The target is an acetyltransferase from a marine sediment metagenome, possibly one domain of the full protein.

Target sequence: MRFKKWKRPKFKKVTGDLYKTKYNWFVTCPENLELGKNTDIGIFTYINARYGVKIGENVQIGSHCSIFSHNTINDIANKVEINRDAKIGSHSILLPGIIIDTRELIKAFSVVYVKDGKRTIKSGSVVY

Starting minibinder: SEARRVLDETWSTLKREGEFSPKARRLALRALREARKLYAEYRAAGKANDDDFEDLLGIIEDMLEDGRAGEFEDSTGAMYYVRQARAALRSAAQ

This is the structural model for those sequences.
Amino acid sequence: MRFKKWKRPKFKKVTGDLYKTKYNWFVTCPENLELGKNTDIGIFTYINARYGVKIGENVQIGSHCSIFSHNTINDIANKVEINRDAKIGSHSILLPGIIIDTRELIKAFSVVYVKDGKRTIKSGSVVY
Amino acid sequence: SEARRVLDETWSTLKREGEFSPKARRLALRALREARKLYAEYRAAGKANDDDFEDLLGIIEDMLEDGRAGEFEDSTGAMYYVRQARAALRSAAQ
């Protein structure tokens, strides 16, 4: 049905290279964001796509997530990839260089980062 | 494919010029024509994924509509559409 088909969000400039959607999630450098069909991104999630973020089809991202292709504190920059059908629990943080696998579930309140060349996940809650 | 080449040229033009210029609009129109030709080829060969091609065409059409409506303050919004179109083309052509 034409009027019920998922449609990619439009971005309205907030300031500088920061943009927002009508669903109140935010992207820095949206030109570097690849967003798959039927994605669902929660309110107040921030995506820093300055160095690239790819989000696959049917990905669900909760509210209040942070997805960083650039860590401005230590200046680490690297693409983030979230593969199709993955689910990211609310209040989670993905740091530069992270790959989330197809259909992977990241629990709410997780921090996902690279330590010594390996992906590490630290979670503060249990997700049912 | 010619559609991919034209989308790449559209990206480069947008990035260089910093706006949705008349040249970028002409390239986006050409990209739409080439994407329609590719869709027809895939349908004729019996291998078209209609959902993927309709997504591709819709993205380019949306970019052109937003450009006509004066929605782009710079090239960033149009470049976002081009990135989505390139991704949709990749999926459609698999």

All structures and binding effects described here are computed, and none is measured.

## Variant 1

D66F+Y80D+A87M changes helices 3 and 4 of the binder. D66 forms a salt bridge with the target's K10, and A87 rests against its E34. Y80 lies on the target's F11 and P30 and hydrogen-bonds to the P9 backbone.

The variant scores far below the starting design, which remains the current lead. No reliable binding mode emerges. Losing both a charge pair and an aromatic contact is plausibly costly, but the effects cannot be separated.

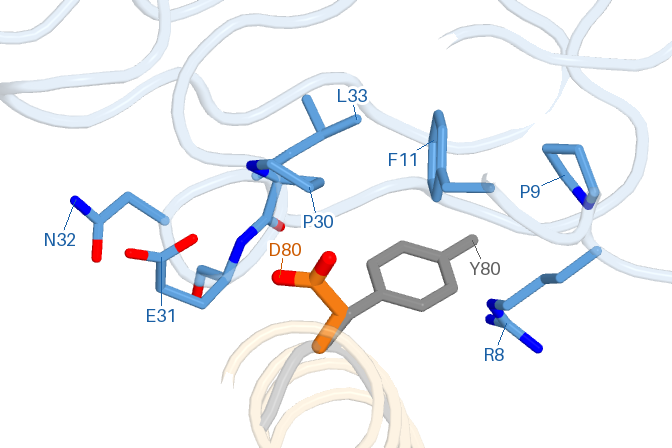
Y80D overlaid on the starting pose near R8, P9, F11 and P30, with the old side chain gray, the new one orange and target residues blue. In every panel, a dashed line is a polar contact in that particular model; a bond that most other predictions lack is treated as absent in the text.

## Variant 2

Q84N shortens a helix 4 amide that leans on the target's R8 and hydrogen-bonds to the backbone of its L33 and L35.

The modelled interaction gets stronger, and this becomes the current lead. N84 keeps the same contacts, while binder D52 and R90 no longer sit near the target's like-charged E57 and K54, respectively. The shorter amide may let the helix settle more comfortably against that strand.

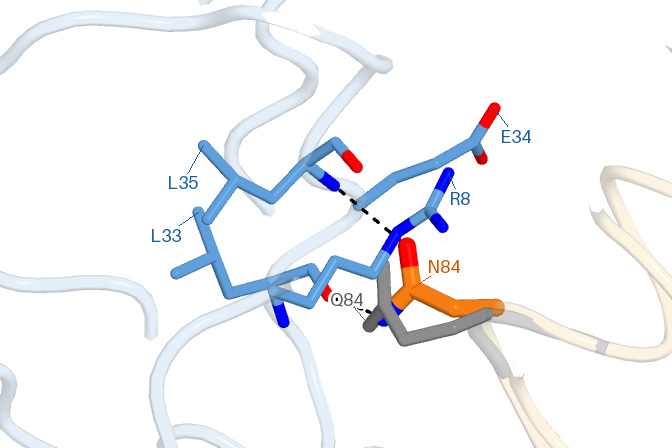
Q84N beside the target's R8, L33, E34 and L35.

## Variant 3

Next comes E71H+Y80L+R90A. In the current lead, loop residue E71 pairs with the target's K10, Y80 nestles among its R8, F11 and P30, and R90 pairs with its E34.

This combination underperforms badly in silico, and its placement on the target is uncertain. Leucine stays hydrophobic but lacks a flat ring, and the lost salt bridges could matter as much.

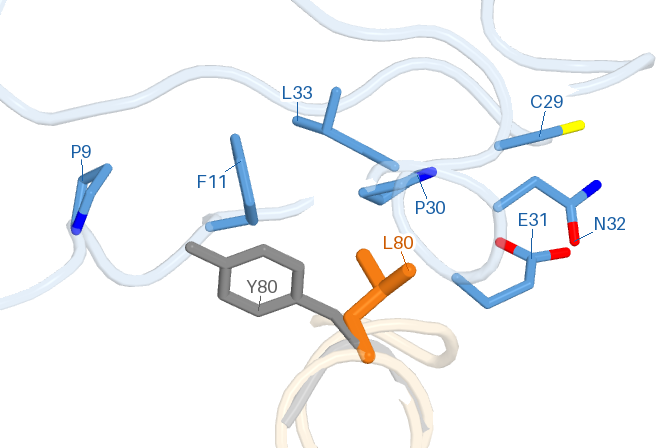
Y80L overlaid on the lead's pose near the target's P9, F11 and P30.

## Variant 4

E73R+Y80F+R90K reverses a loop charge that only grazes the target's K13. It also removes the hydroxyl from Y80, which lies against target R8, F11 and P30, and swaps the partner of target E34 for lysine.

The result is a much poorer predicted binder, with no dependable pose. R73 might repel K13, though either conservative mutation could also be responsible.

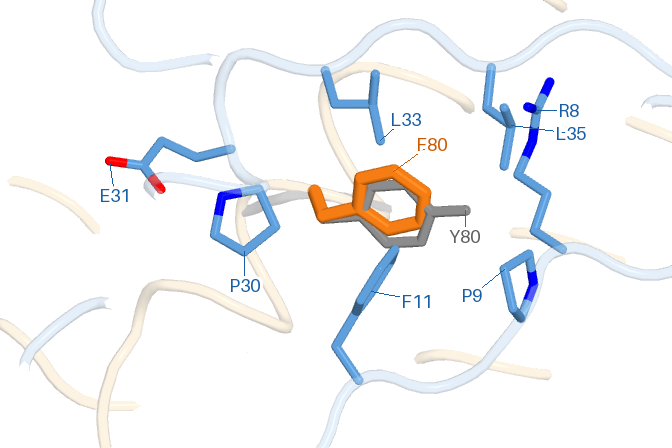
Y80F among the target's R8, P9, F11 and P30.

## Variant 5

G77L adds a side chain in helix 4, where the glycine has no consistent contact with the target.

It is expected to reduce affinity sharply, and the complex is no longer well defined. Leucine may be hard to accommodate in this version of the binder, but no contacts are available to show why.

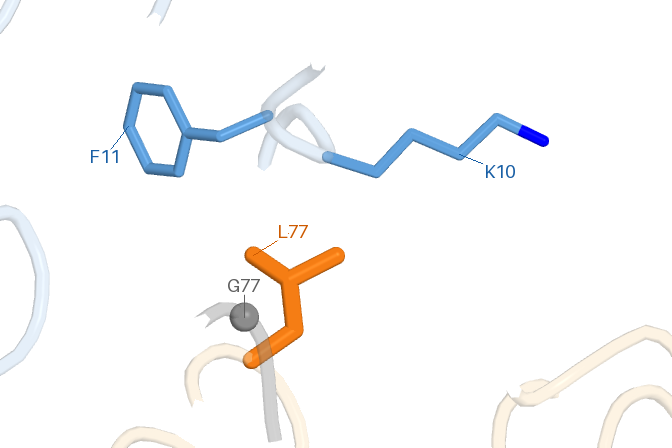
G77L overlaid on the lead's pose beside the target's K10 and F11.

## Variant 6

D52Y+N84E+A87F replaces the salt-bridge partner of the target's K37, the amide that holds its L33 and L35 backbone, and the alanine against its E34.

The modelled interaction gets far weaker, leaving no trustworthy pose. A carboxylate cannot donate a hydrogen bond as an amide does, and phenylalanine may crowd the strand, so there are several suspects.

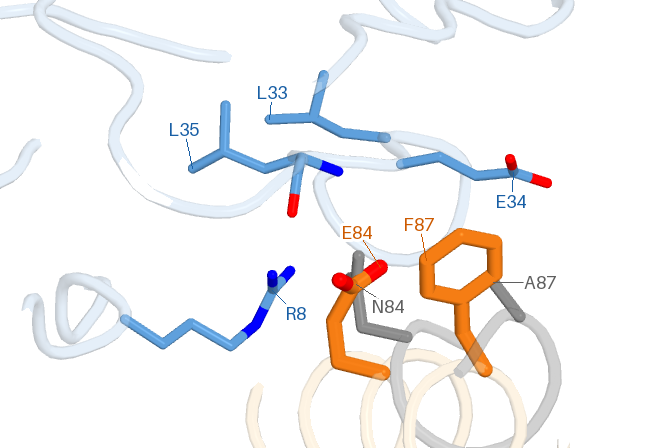
N84E and A87F next to the target's R8, L33, E34 and L35.

## Variant 7

A87R puts a long, positive side chain where alanine touches the target's E34.

The variant scores below the current lead. R87 still lies against E34, without forming a salt bridge, and comes close to the target's R8. Repulsion between the arginines is a likely cost.

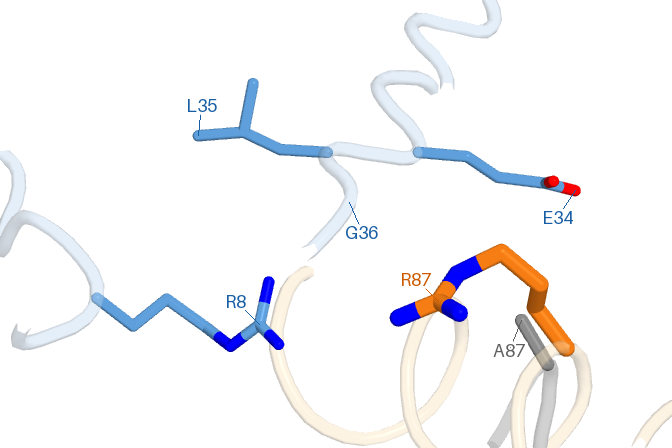
A87R near the target's R8, E34, L35 and G36.

## Variant 8

D66E lengthens the helix 3 acid that sits against the target's K10 and pairs with its charge.

It underperforms by a wide margin in silico, and no clear binding mode remains. Since the charge is unchanged, this site probably depends on aspartate's shorter reach or lower flexibility.

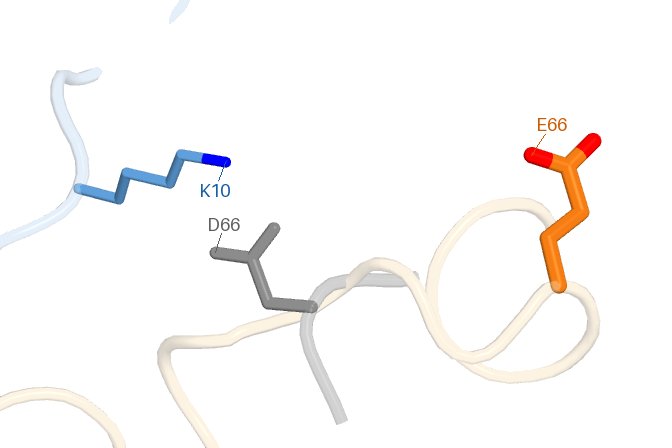
D66E overlaid on the lead's pose beside the target's K10.

## Variant 9

Y80F+N84M+A87N alters successive turns of helix 4. These positions contact, in order, the target's R8, F11 and P30; its R8 and L33/L35 backbone; and its E34.

A large reduction in affinity is expected, and the binder cannot be placed reliably. Methionine cannot replace the amide's hydrogen bonds, although the other mutations may contribute.

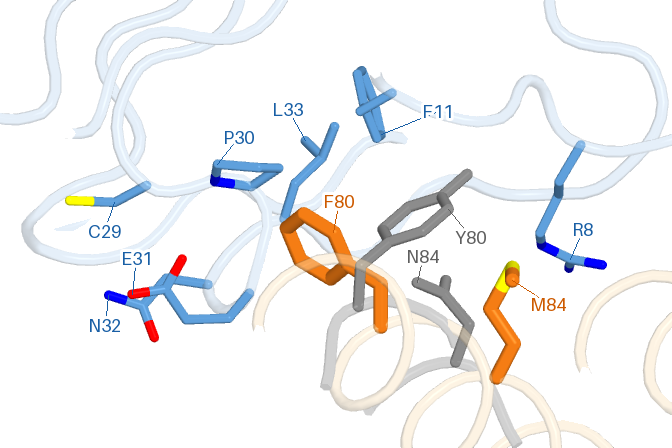
Y80F and N84M overlaid on the lead's pose near the target's R8, F11, P30 and L33.

## Variant 10

T76M replaces a helix 4 threonine that hydrogen-bonds to the target's Y19 and fits against Y19, P30 and E31.

This mutation scores far below the current lead and leaves the pose unresolved. The site seems to suit a compact side chain with a hydroxyl, and methionine offers neither feature.

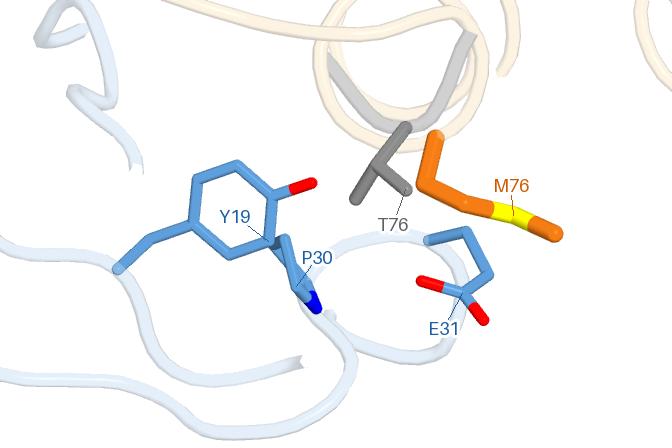
T76M beside the target's Y19, P30 and E31.

## Variant 11

In E54Y+D62E+R83Y, binder E54 starts without a regular partner and D62 pairs with the target's K7. R83 lies along the target's E31 and N32, hydrogen-bonding to the E31 backbone and to N32.

The variant is a poorer predicted binder. Y54 makes no lasting contact, E62 only brushes K7 and R8, and Y83 covers E31 through E34 without the hydrogen bonds. Binder N84 also loses its contact with R8, and R90 its salt bridge to E34. Broader packing apparently fails to repay the lost polar contacts.

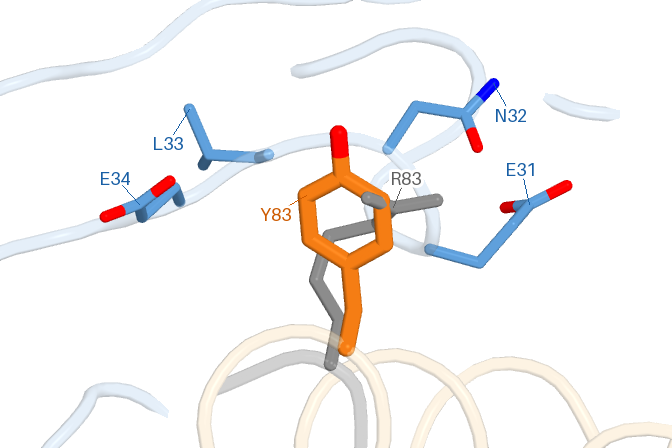
R83Y along the target's E31, N32, L33 and E34.

## Variant 12

A3L+Y80E+A93L changes two alanines outside the interface, near the binder's ends, along with the tyrosine that meets the target's R8, F11 and P30.

The modelled interaction weakens greatly, with no credible pose. Y80E is the natural suspect, since it puts a charge against nonpolar rings, but it is not tested alone.

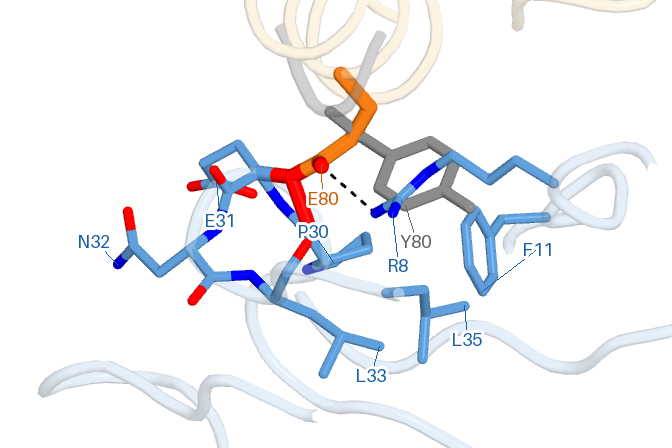
Y80E among the target's R8, F11, P30 and E31.

## Variant 13

G77L+M79R+S91T lies entirely in helix 4. M79 rests on the target's E31, while G77 and S91 have no stable target contacts.

The variant falls far below the current lead in silico and has no settled orientation. Arginine might complement E31, but these partners evidently do not offset the predicted cost of G77L alone.

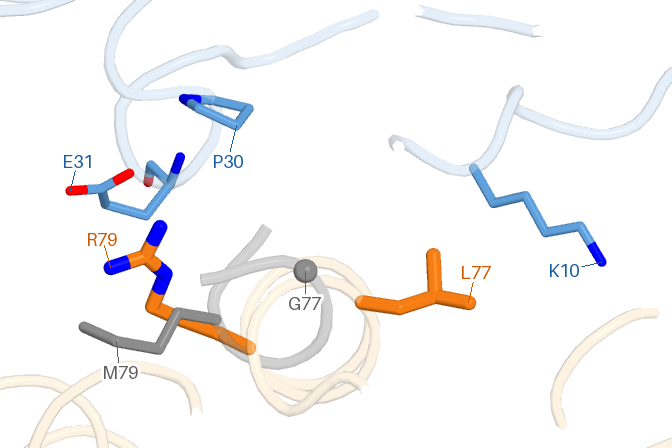
G77L and M79R overlaid on the lead's pose near the target's K10, P30 and E31.

## Variant 14

E54W+I59L+R83G replaces an unpaired glutamate, the isoleucine against the target's R8, and the arginine that hydrogen-bonds to its E31 and N32.

These mutations are expected to reduce affinity. W54 skims the target's K5, L59 keeps the R8 contact, and G83 no longer engages the target. Losing R83 is the likeliest cause, and glycine may also loosen the helix.

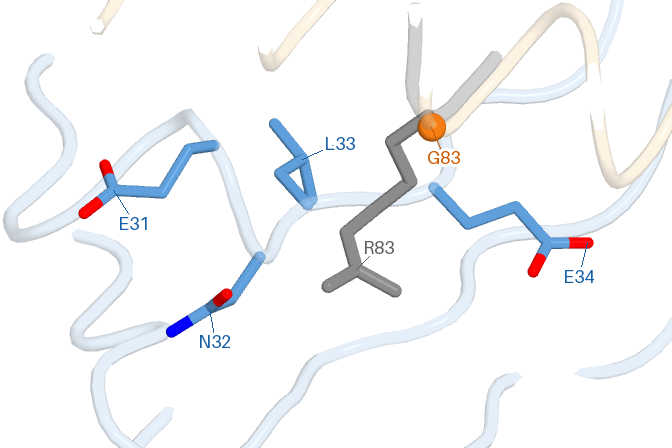
R83G opposite the target's E31, N32, L33 and E34.

## Variant 15

E71Y+D74N+R90E changes binder residues that form salt bridges with the target's K10, K13 and E34, respectively. D74 also hydrogen-bonds to its Y19.

This is a far poorer predicted binder, whose position on the target is unclear. Neutralizing acids near lysines while pointing a new acid at E34 probably spoils the charge complementarity.

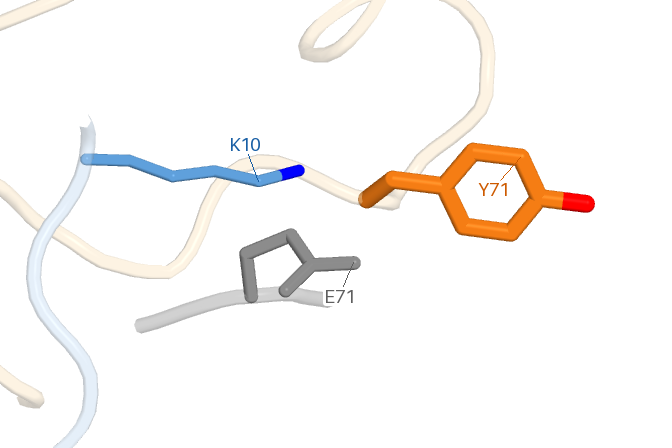
E71Y overlaid on the lead's pose beside the target's K10.

## Variant 16

D62S+N84F+A87L removes the acid paired with the target's K7. It also puts larger hydrophobic residues where N84 holds the target's L33 and L35 backbone and A87 meets its E34.

The variant underperforms heavily in silico and yields no convincing complex. Covering backbone polar groups without hydrogen-bonding to them is a plausible penalty, though D62S may share the blame.

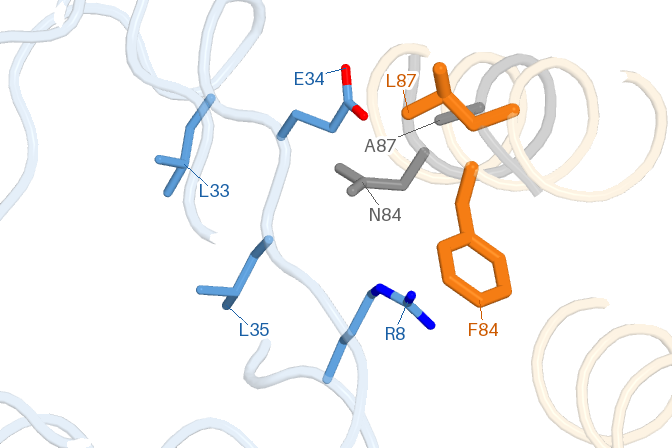
N84F and A87L overlaid on the lead's pose near the target's R8, L33, E34 and L35.

## Variant 17

D62Y exchanges the helix 3 partner of the target's K7 for an aromatic residue.

The modelled interaction becomes much weaker, and the pose is indeterminate. The lost charge, the added bulk or both could be responsible.

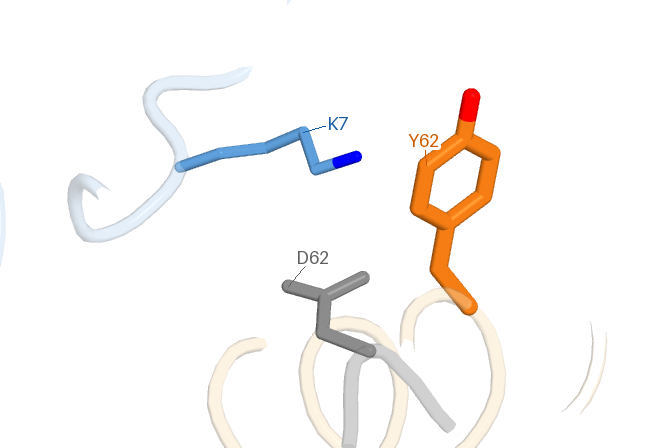
D62Y overlaid on the lead's pose beside the target's K7.

## Variant 18

Y39K+F53W+G77L changes one position each in helices 2, 3 and 4. None of the original residues touches the target consistently.

The variant outperforms the current lead in silico and replaces it. L77 fits against the target's F11, Y19 and P30, while K39 and W53 stay out of the interface. Binder Y81 gains a hydrogen bond to target K10. Meanwhile, W11 loses its contact with target E31, D74 lets go of K13 and Y19, and D52 again approaches the like-charged E57.

Leucine suits that nonpolar patch, yet G77L scores far below the lead in variants 5 and 13. Y39K, F53W or both may adjust the helical bundle so that it fits, although the contacts do not show how.

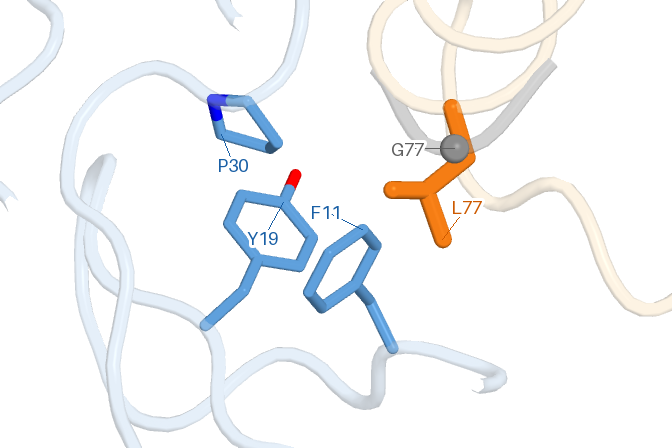
G77L against the target's F11, Y19 and P30.

## What the predictions favor

The best design carries Y39K+F53W+G77L+Q84N. It is a far better predicted binder than the start, with a confidently modelled interface.

Final sequence: SEARRVLDETWSTLKREGEFSPKARRLALRALREARKLKAEYRAAGKANDDDWEDLLGIIEDMLEDGRAGEFEDSTLAMYYVRNARAALRSAAQ

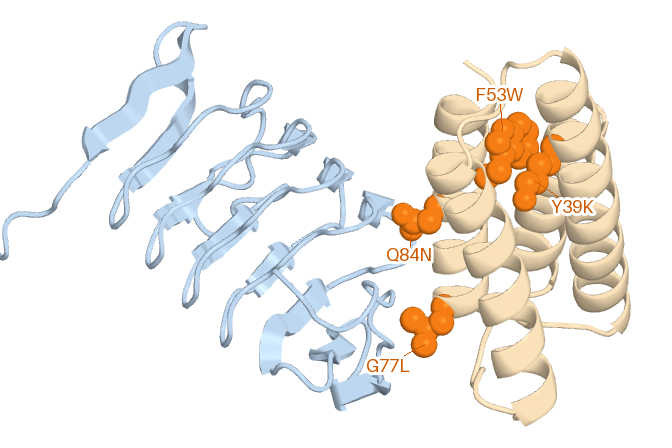
The final complex, with the target pale blue, the binder pale orange and side chains that differ from the start as orange spheres.

The predictions favor a binder whose helix 4 covers the target's F11, Y19 and P30 with compact T76, aromatic Y80 and hydrophobic L77, the last only in the company of K39 and W53. Around this patch they favor hydrogen bonds: Y80 to the target's R8, Y81 to its K10, R83 to its E31 backbone, and the short amide N84 to its L33 and L35 backbone. Small A87 and positive R90 suit the target's E34.

Helix 3 should be acidic, with D52, E54, D55 and D66 meeting the target's K37, K5, R8 and K10, respectively, and I59 resting against R8.

The clearest things to avoid, each tested alone, are glutamate at binder position 66, methionine at 76, arginine at 87 and tyrosine at 62, even though D62's salt bridge is absent from the final model. Replacing Y80, R83, N84 or R90 also consistently scores below the lead, but always alongside other mutations, so their individual importance is less certain.